# Refining a Minibinder Against a DUF551 Domain-Containing Protein

The target is a DUF551 domain-containing protein from Bacteroidales, and the sequence used may be a single domain of it. The binder is an 87-residue helical minibinder.

Target sequence: MKQTIKEAAREAIHKHYNCNGTYPCSEREYCEHCNGHNTAFDCCECGADEFKEGFIAGANWHINSVWHKTKDEVPQAHGEYENEHYPQIPCLVYGKLSTGTGYGVRYWNVTEQCWDDEECDDYECSKDAIEEWAYLDDLILTE

Starting binder sequence: SEEDEEDIELQIVIVRLLLKALEKEAKRNPERTAKRLESLIEIIKQLLAAVEASGNEEAAEILTELLKAAEELYEEVVEEIEIEKNN

Co-folded model of the target and the binder:
């Protein structure tokens, strides 16, 4: 199950401030970690400023949690791609790219079992040139 | 703090790469791209609010530019979808 950035941020704040672990926060008047009320859906008094910092931490936790190592698995056709004749799966990758070692967007060609370029129209590199990858869809969550 | 600065720098790199990918996907699948852009625009807005609250002017300028680019792409994609429906 994938967590949204917003959900991860809320969990990070509650862990950091050692709250009772209830999510969303159920405190009605006061707790030792914030002067909050359970009066706003997104605004536990653990507080507006701390939520923004928790959002940054939650976003980084989410980004770090969706990566796969190429040595363990390669991308698979999922969702709408399951019905495509020639699936090319958009991923954020880290590896030895034609643009240099680093991050980039590349397409896993399920049929050819290789990485296609960022234009999705030509071969980029073999499977093993990429160390880690994440589905683009997992980096952009809607919930 | 120093950890917050490194975290936001990584997030900006990721947003830049995602937007670049969606620019290319827009021609291949405009409807899918429109949905993904709606989510990306929300992420950028939340990052911008957090950066503005922390006073990081450099990151705020970058995220403002990325937000504008994402919104412009979204409008282009929505227009393309409407044209295809009418043709």
């Amino acid at each position: 199950m994938k967590q949204t950035i917003k959900e991860a941020a809320r969990e990070a704040i509650h862990k950091h401030y050692n709250c009772n672990g209830t999510y969303p926060c159920s405190e009605r008047e006061y707790c030792e970690h914030c002067n909050g009320h359970n009066t706003a859906f997104d605004c536990c008094e653990c507080g507006a400023d701390e939520f923004k910092e928790g959002f940054i931490a939650g976003a980084n936790w989410h980004i770090n949690s969706v990566w796969h190592k190429t040595k363990d698995e390669v991308p698979q056709a999922h969702g709408e791609y399951e019905n495509e004749h020639y699936p090319q799966i958009p991923c954020l990758v880290y590896g030895k790219l034609s643009t240099g070692t680093g991050y980039g967007v590349r397409y896993w060609n399920v049929t050819e079992q290789c990485w296609d370029d960022e234009e999705c129209d030509d071969y980029e590199c073999s499977k093993d040139a990429i160390e880690e990858w994440a589905y683009l869809d997992d980096l952009i969550l809607t919930e | 703090s120093e950890e917050d600065e490194e975290d936001i720098e990584l997030q900006i790199v990721i947003v830049r790469l995602l937007l670049k990918a969606l620019e290319k996907e827009a021609k291949r699948n405009p409807e899918r791209t429109a949905k993904r852009l709606e989510s990306l625009i929300e992420i950028i807005k939340q990052l911008l609010a957090a950066v503005e609250a922390s006073g990081n002017e450099e990151a705020a300028e970058i995220l403002t530019e990325l937000l504008k680019a994402a919104e412009e792409l979204y409008e282009e994609v929505v227009e393309e979808i409407e044209i295809e429906k009418n043709n």

The target's site combined greasy and charged surface. Leu92, Tyr103 and Val105 lay on strands, and Leu136, Leu139 and Ile140 on a helix. Around them sat acidic residues: Glu80, Glu84, Glu118, Glu119 and Asp137. The starting binder met the greasy part with Ile14, Leu17, Leu18 and Ala21 of its first helix, and the acidic part with Lys20, Lys24, Arg32 and Arg36.

Every structure and every outcome below was computed from predicted complexes judged at the interface; nothing was measured. In each trial, edits were made to the parent, the best design so far.

## Trial 1: Gln11Thr and Arg36Val

Gln11, on the binder's first helix, only grazed the target's Asn60. Arg36, on the second helix, did more: it hydrogen-bonded to Tyr81, lay against Leu136 and formed a salt bridge with Asp137. The edits put a smaller polar residue at 11 and an uncharged, greasy one at 36.

Predicted affinity fell, and the parent stayed as it was. The variant's modelled placement was too uncertain to list new contacts. A likely reason is that valine has no charge with which to answer Asp137, though the two edits were not tested apart.

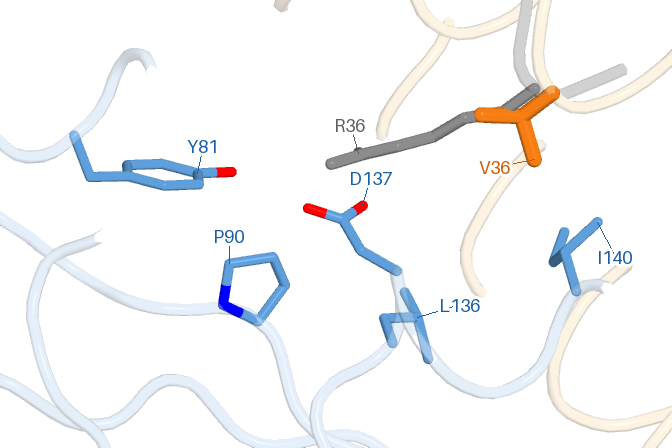
Arg36Val, with the old side chain in gray, the new one in orange and target residues Tyr81, Pro90, Leu136, Asp137 and Ile140 in blue. These views use one predicted model apiece and draw its polar contacts as dashes; some don't hold up in repeat predictions, and the text doesn't count them.

## Trial 2: Leu17Met and Glu25Ala

Leu17 rested against the target's Leu92 and Tyr103. Glu25, further along the same helix, hydrogen-bonded to Tyr107 and lay against it. Methionine kept position 17 greasy but more flexible, while alanine cut position 25 back to a stub.

The pair was expected to be a weaker binder than the parent, which was kept. Again the model gave no trustworthy placement. Alanine cannot make the side-chain hydrogen bond that glutamate made to Tyr107, which may have contributed; the share owed to Leu17Met is unknown.

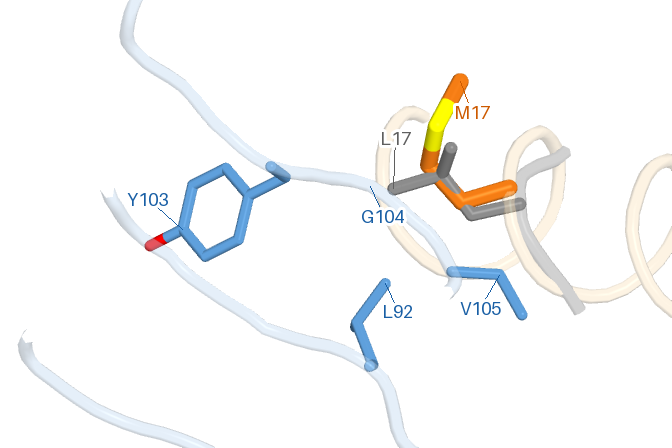
Leu17Met beside target residues Leu92, Tyr103, Gly104 and Val105.

## Trial 3: Leu40Trp and Leu47Val

Both positions were on the second helix. Leu40 made only marginal contact with the target's Ile140, and Leu47 had no lasting contact at all. One edit brought in a large aromatic ring, the other a slightly smaller greasy side chain.

The predicted effect was negative, so neither edit was carried forward. No reliable contacts could be read from the model. Tryptophan's bulk may have been hard to accommodate near Ile140, but the contacts cannot confirm this.

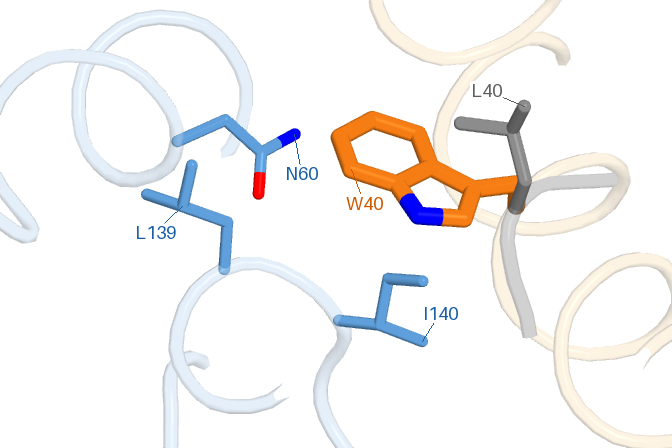
Leu40Trp near target residues Asn60, Leu139 and Ile140.

## Trial 4: Asp4Pro and Leu18Ile

Asp4, near the start of the first helix, had no steady contact with the target. Leu18, in the middle of that helix, sat against Leu136, Leu139 and Ile140. Proline removed a negative charge at 4, and isoleucine kept position 18 greasy with a differently branched side chain.

Predicted affinity rose by a large margin, and both edits entered the parent. Pro4 now touched the target's Phe55, while Ile18 kept Leu136 and Ile140 but not Leu139. The binder also shifted, and Arg32 lost its hydrogen bond to Tyr81. Exchanging a charge for a nonpolar residue beside an aromatic ring plausibly helped, although the gain belongs to the pair.

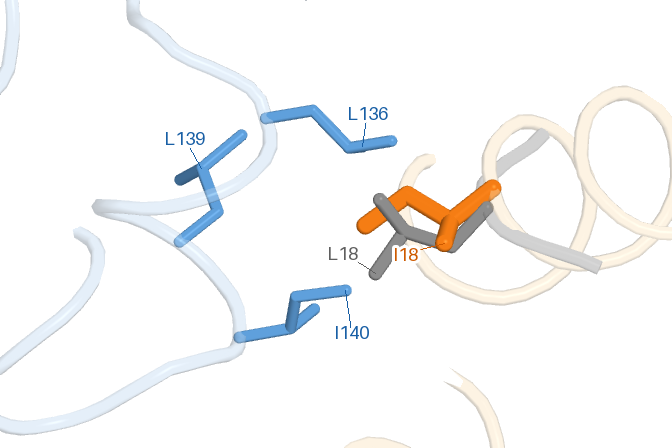
Leu18Ile beside target residues Leu136, Leu139 and Ile140.

## Trial 5: Ile18Val and Lys24Arg

The new Ile18 touched Leu136 and Ile140. Lys24, on the same helix, formed salt bridges with the target's Glu118 and Glu119. Both edits were conservative: valine is one carbon smaller than isoleucine, and arginine keeps lysine's positive charge.

This variant was predicted to be deleterious, and the parent was unchanged. Yet both new residues kept their predecessors' contacts, and Glu25 even gained contact with Tyr107 as the binder shifted. Valine's smaller greasy surface might have cost something, but the contacts do not explain the drop.

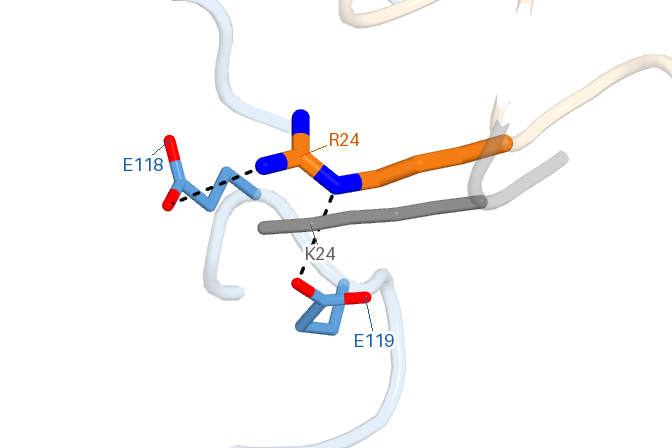
Lys24Arg facing target residues Glu118 and Glu119.

## Trial 6: Ala21Phe and Ser39Pro

Ala21, on the first helix, touched the target's Val105. Ser39, on the second, lay against Ile140 and hydrogen-bonded to its backbone. Phenylalanine added a large aromatic ring at 21; proline took away the serine's hydroxyl at 39.

The predicted effect was neutral, and the parent was kept. Phe21 reached Pro90, Val105, Tyr107 and Leu136, a much wider greasy contact. Pro39 still touched Ile140 but lost the hydrogen bond, and Arg28 and Arg32 lost contact with Cys120 and Tyr81. Gains and losses may simply have offset each other.

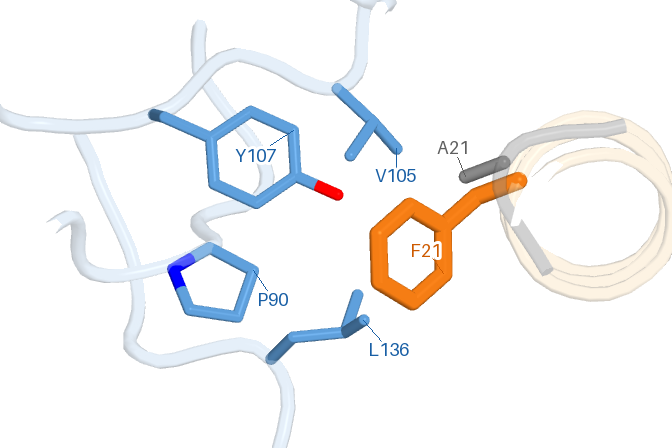
Ala21Phe among target residues Pro90, Val105, Tyr107 and Leu136.

## Trial 7: Arg32Glu and Leu47Ala

Arg32, on the second helix, formed salt bridges with the target's Glu80 and Glu84 and lay against Tyr81. Leu47, after the shift in Trial 4, rested on Trp61. The edits reversed the charge at 32 and trimmed position 47 to a methyl group.

The variant was expected to be a far weaker binder than the parent, which stood. Its placement could not be modelled with confidence. The charge reversal offers a plain explanation, since a glutamate at 32 would face two acidic residues, but the loss at 47 may also have counted.

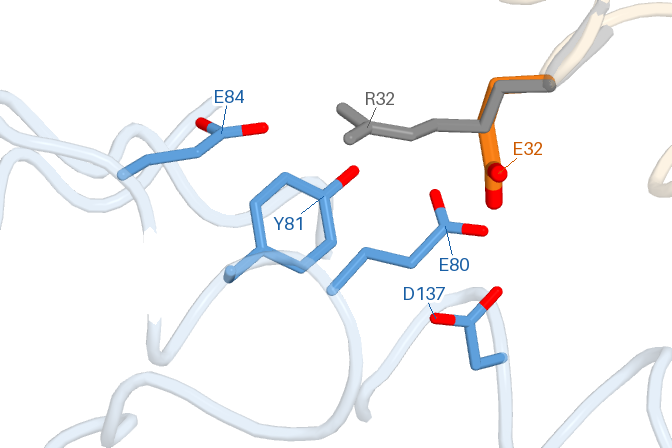
Arg32Glu, laid onto the earlier design's pose, with target residues Glu80, Tyr81, Glu84 and Asp137.

## Trial 8: Ile18Tyr and Glu25Asp

Ile18 was still set against Leu136 and Ile140, and Glu25 had only fleeting contact with Tyr81 and Tyr107. Tyrosine brought a larger ring with a polar hydroxyl to position 18, and aspartate shortened the acid at 25.

Predicted affinity fell steeply, and the parent was retained. No dependable contacts emerged. Tyrosine's size and polar end may have suited the greasy patch around Leu136 poorly, with the effect of Glu25Asp left unresolved.

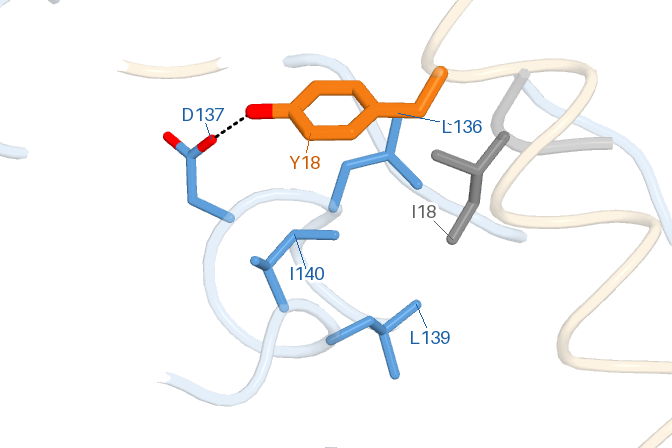
Ile18Tyr near target residues Leu136, Asp137, Leu139 and Ile140.

## Trial 9: Leu10Lys and Leu47Tyr

Leu10, on the first helix, touched the target's Tyr103, and Leu47, on the second, touched Trp61. One edit replaced a greasy residue with a charged one; the other introduced an aromatic ring with a hydroxyl.

The pair was predicted to be strongly beneficial and became part of the parent. Lys10 came only loosely near Asn64, while Tyr47 settled against Phe55 and Ala59. With a shift of the binder, Gln11 gained contact with Ile63, and Glu42 and Ile43 with Thr142. Tyrosine's larger ring probably suited the nonpolar surface at Phe55, but the trial does not separate the two edits.

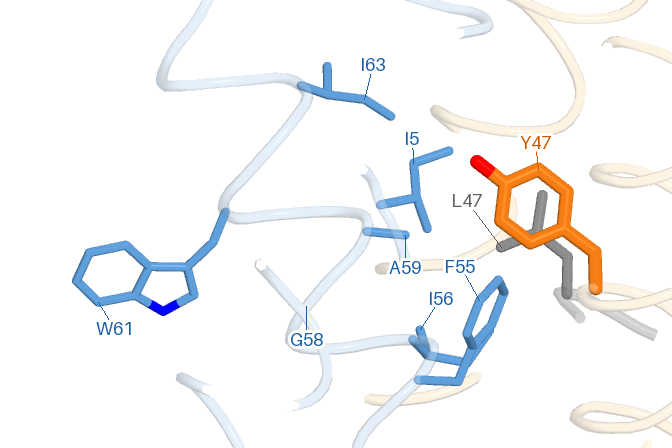
Leu47Tyr among target residues Ile5, Phe55, Ile56, Gly58, Ala59, Trp61 and Ile63.

## Trial 10: Lys35Glu and Ser39Met

Lys35 formed a salt bridge with the target's Glu80, and Ser39 lay against Ile140; both are on the second helix. The edits reversed the charge at 35 and put a longer, greasy side chain at 39.

The predicted effect was strongly negative, leaving the parent in place. Glu35 had no steady contact, while Met39 still touched Ile140. Elsewhere, Glu25 and Arg32 gained hydrogen bonds to Tyr107 and Tyr81, but Lys20 and Lys24 lost contact with Glu118, and Arg28 lost its hydrogen bond to Tyr107. Losing a positive charge opposite Glu80 is a likely part of the cause.

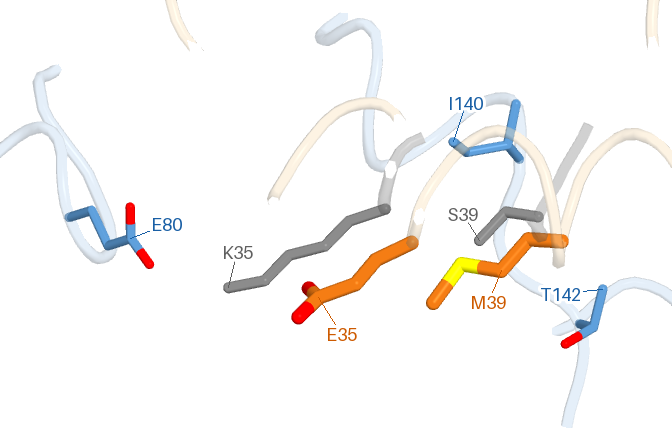
Lys35Glu and Ser39Met with target residues Glu80, Ile140 and Thr142.

## Trial 11: Glu25Lys and Arg36Tyr

Glu25 barely met Tyr81 and Tyr107. Arg36 hydrogen-bonded to Tyr81, formed a salt bridge with Asp137 and lay against Ile140. Here position 25 switched from negative to positive, and position 36 exchanged its charge for an aromatic ring.

The variant was predicted to bind much more weakly than the parent, which was kept. Lys25 did form salt bridges with Glu80 and Asp137, and Tyr36 kept a hydrogen bond to Asp137 and contact with Ile140. However, Arg28 lost its hydrogen bonds to Tyr107 and to the backbone of Glu119, and Arg32 moved off Tyr81. The new charge pairs perhaps did not repay those losses.

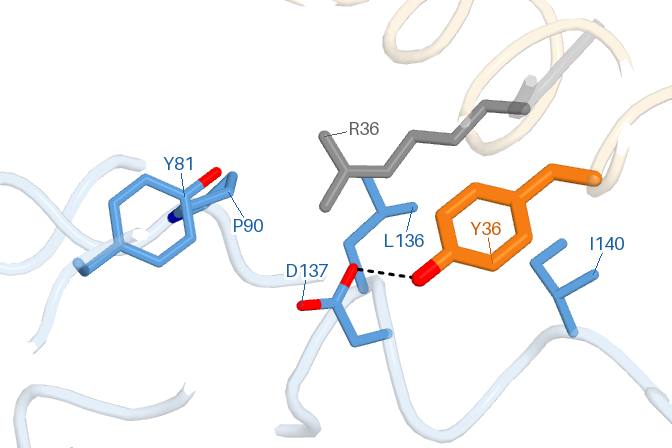
Arg36Tyr beside target residues Tyr81, Pro90, Leu136, Asp137 and Ile140.

## Trial 12: Asp7Val and Ala50Gly

Asp7, on the first helix, made slight contact with the target's Ile56 and Asn60. Ala50, on the second, lay against Phe55 and Ile56. Valine replaced a charge with a greasy side chain, and glycine removed a methyl group.

Predicted affinity rose, less dramatically than in Trials 4 and 9, and both edits joined the parent. Val7 sat firmly against Ile56 and Asn60, and Glu2 gained a hydrogen bond to Asn60. In exchange, Gly50 made only faint contact, and Gln11, Ile14 and Tyr47 gave up contacts with Ile63, Leu92 and Phe55. Valine's match to greasy Ile56 is a reasonable explanation, though not an isolated one.

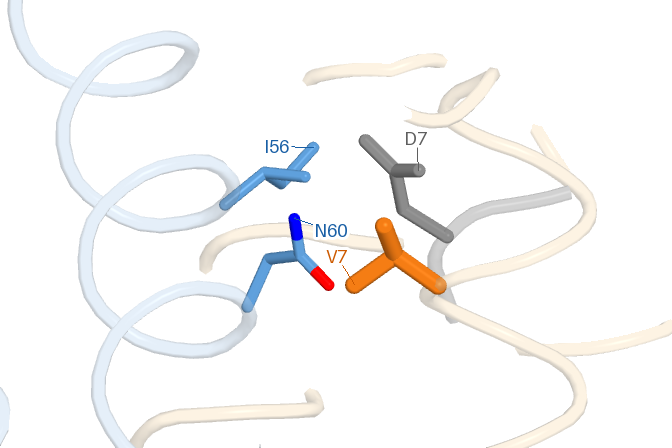
Asp7Val near target residues Ile56 and Asn60.

## Trial 13: Gln11Met and Ile18Trp

Gln11 had slight contact with Ala59 and Ile63, while Ile18 now touched Leu136, Leu139 and Ile140. Both edits enlarged the greasy surface, with tryptophan adding the most bulk.

This was predicted to be highly deleterious, and the parent remained. Met11 reached Phe55, Trp18 touched the same three residues as before, and Pro4, Val7 and Ile8 gained greasy contacts. Lost were Glu2's hydrogen bond to Asn60, Arg28's to Tyr107, and Leu40's contact with Ile140. Tryptophan's bulk may have disturbed these neighbours, but the contacts alone do not account for so large a fall.

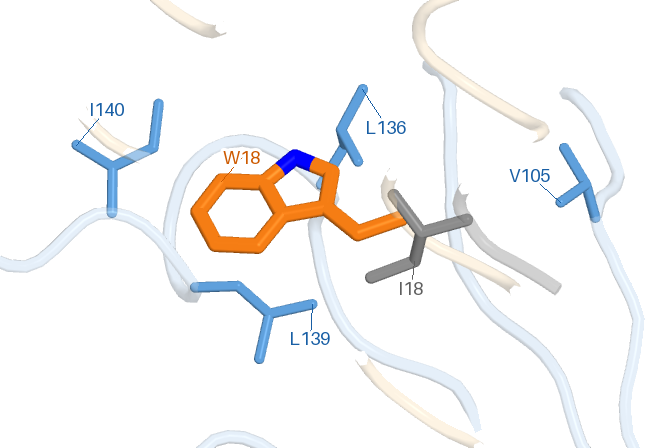
Ile18Trp with target residues Val105, Leu136, Leu139 and Ile140.

## Trial 14: Pro4Leu and Val78Asp

By this stage Pro4 no longer held steady contact with the target, and Val78, on the third helix, had none. The edits put a more flexible greasy residue at 4 and a negative charge at 78.

The variant was expected to bind about as well as the parent, which was left unchanged. Neither new residue gained a steady contact. Glu2 lost its hydrogen bond to Asn60, and Gln46 and Tyr47 lost contact with Phe55 and Ile5. Little change fits two positions that sit off the interface.

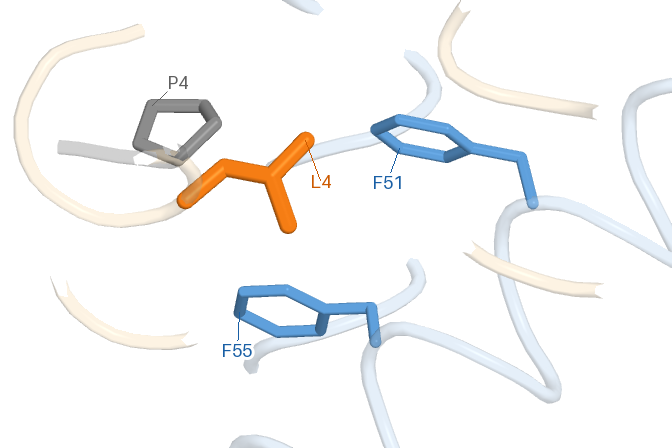
Pro4Leu near target residues Phe51 and Phe55.

## Trial 15: Ala21Phe and Ala53Arg

Ala21 touched Val105, as before, and Ala53, on the second helix, touched the target's Lys52. The first edit was the ring already seen in Trial 6; the second introduced a long, positively charged side chain.

Predicted affinity dropped sharply, and the parent held. Phe21 again reached Pro90, Val105, Tyr107 and Leu136, but Arg53 had no steady contact. Arg28 lost touch with Tyr107 and Cys120, and Glu2 with Asn60. Arginine near Lys52 sets two positive charges close together, a plausible source of trouble.

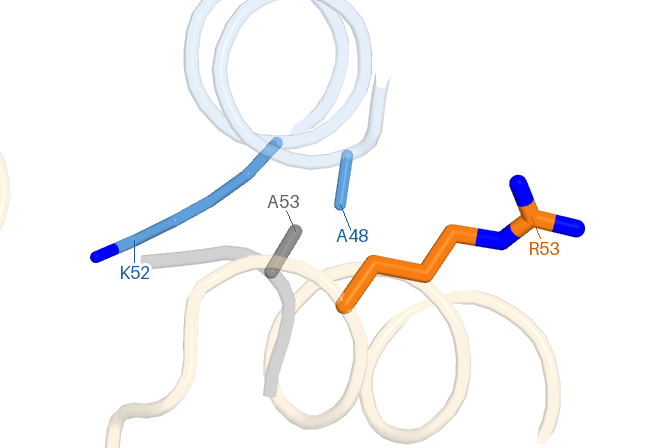
Ala53Arg near target residues Ala48 and Lys52.

## Trial 16: Ala21Phe and Ile43Met

Ala21 still sat on Val105. Ile43, on the second helix, touched the target's Ile5, Ile140 and Thr142. Phenylalanine was paired this time with methionine, a longer and more flexible greasy residue than isoleucine.

The variant was predicted to be a much weaker binder, and the parent was kept. Phe21 made its familiar wide contact, yet Met43 held only Ile140. Ile18, Leu40 and Glu42 also lost contacts with Leu139, Ile140 and Thr142, while Glu25 gained a hydrogen bond to Tyr107. The lost greasy contact around position 43 may explain part of the fall.

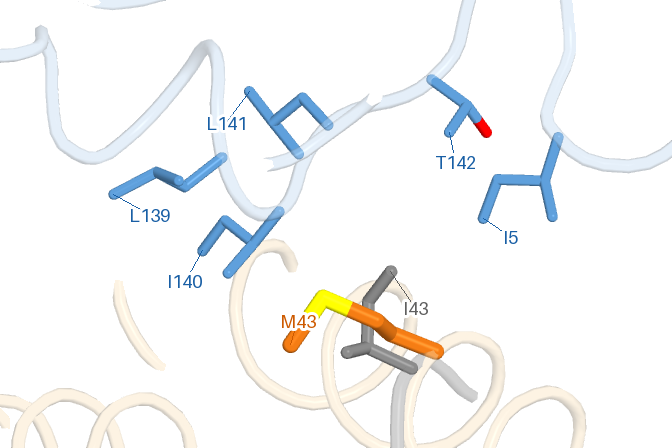
Ile43Met with target residues Ile5, Leu139, Ile140, Leu141 and Thr142.

## Trial 17: Lys24Leu and Arg28Val

Lys24 formed salt bridges with Glu118 and Glu119. Arg28, one turn along the first helix, hydrogen-bonded to Tyr107 and to the backbone of Glu119 and lay against Cys120. Both edits replaced a positive charge with a greasy side chain.

The predicted effect was strongly negative, so the parent did not change. No trustworthy placement was found. Leucine and valine can form neither salt bridges nor side-chain hydrogen bonds, which probably left the acidic loop unanswered.

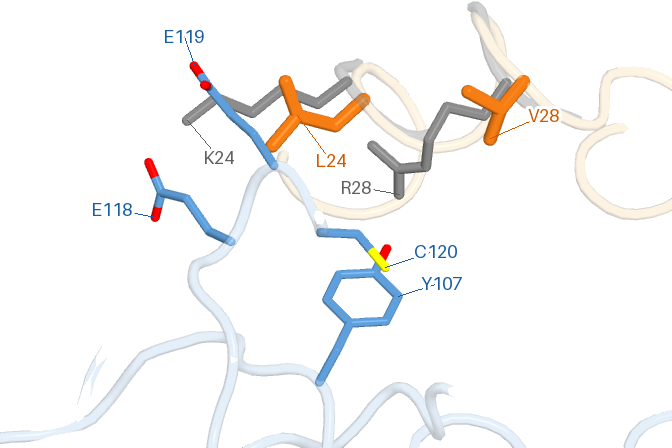
Lys24Leu and Arg28Val near target residues Tyr107, Glu118, Glu119 and Cys120.

## The best design

The best design was the parent from Trial 12, carrying Asp4Pro, Asp7Val, Leu10Lys, Leu18Ile, Leu47Tyr and Ala50Gly. It was predicted to be a far stronger binder than the starting design.

Best binder sequence: SEEPEEVIEKQIVIVRLILKALEKEAKRNPERTAKRLESLIEIIKQYLAGVEASGNEEAAEILTELLKAAEELYEEVVEEIEIEKNN

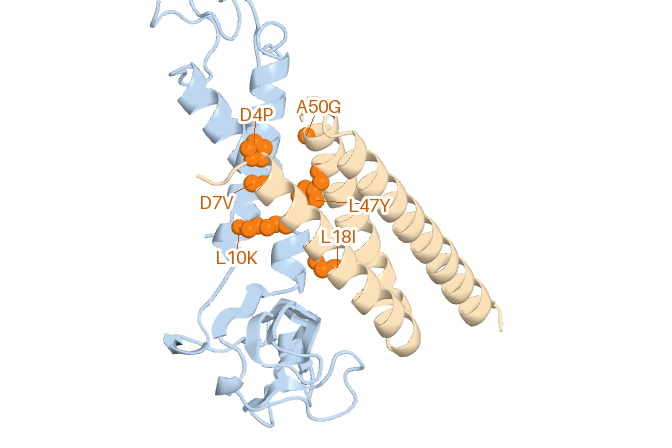
The whole complex, with the target in pale blue, the binder in pale orange and the side chains that differ from the start as orange spheres.

## What this target wants from a binder

The predictions favor a positively charged rim. Lys24 and Arg28 served the loop at Glu118 to Cys120, while Arg32, Lys35 and Arg36 served Glu80, Glu84 and Asp137. Every variant that removed one of these charges was predicted to be worse, though always alongside another edit. Charge alone was not enough: Lys24Arg kept its salt bridges in a variant that still ranked lower, and Glu25Lys gained two in one that fell far.

Between the charges, the predictions favor greasy side chains of moderate size. At 18, isoleucine was in the best design, while valine, tyrosine and tryptophan all appeared in weaker variants. Leu17 and Ile43 are best left alone on present evidence. At 21, phenylalanine consistently widened the contact but never came with a predicted gain, so alanine remains the safer choice.

Near Phe55, Ile56 and Ala59, Val7 and Tyr47 arrived in improved designs, which suggests that nonpolar or aromatic surface suits this region. What to avoid is acid facing Glu80 and Glu84, added positive charge beside Lys52, and bulk introduced only to gain contacts. Because edits were tested in pairs, these remain leads to test one at a time.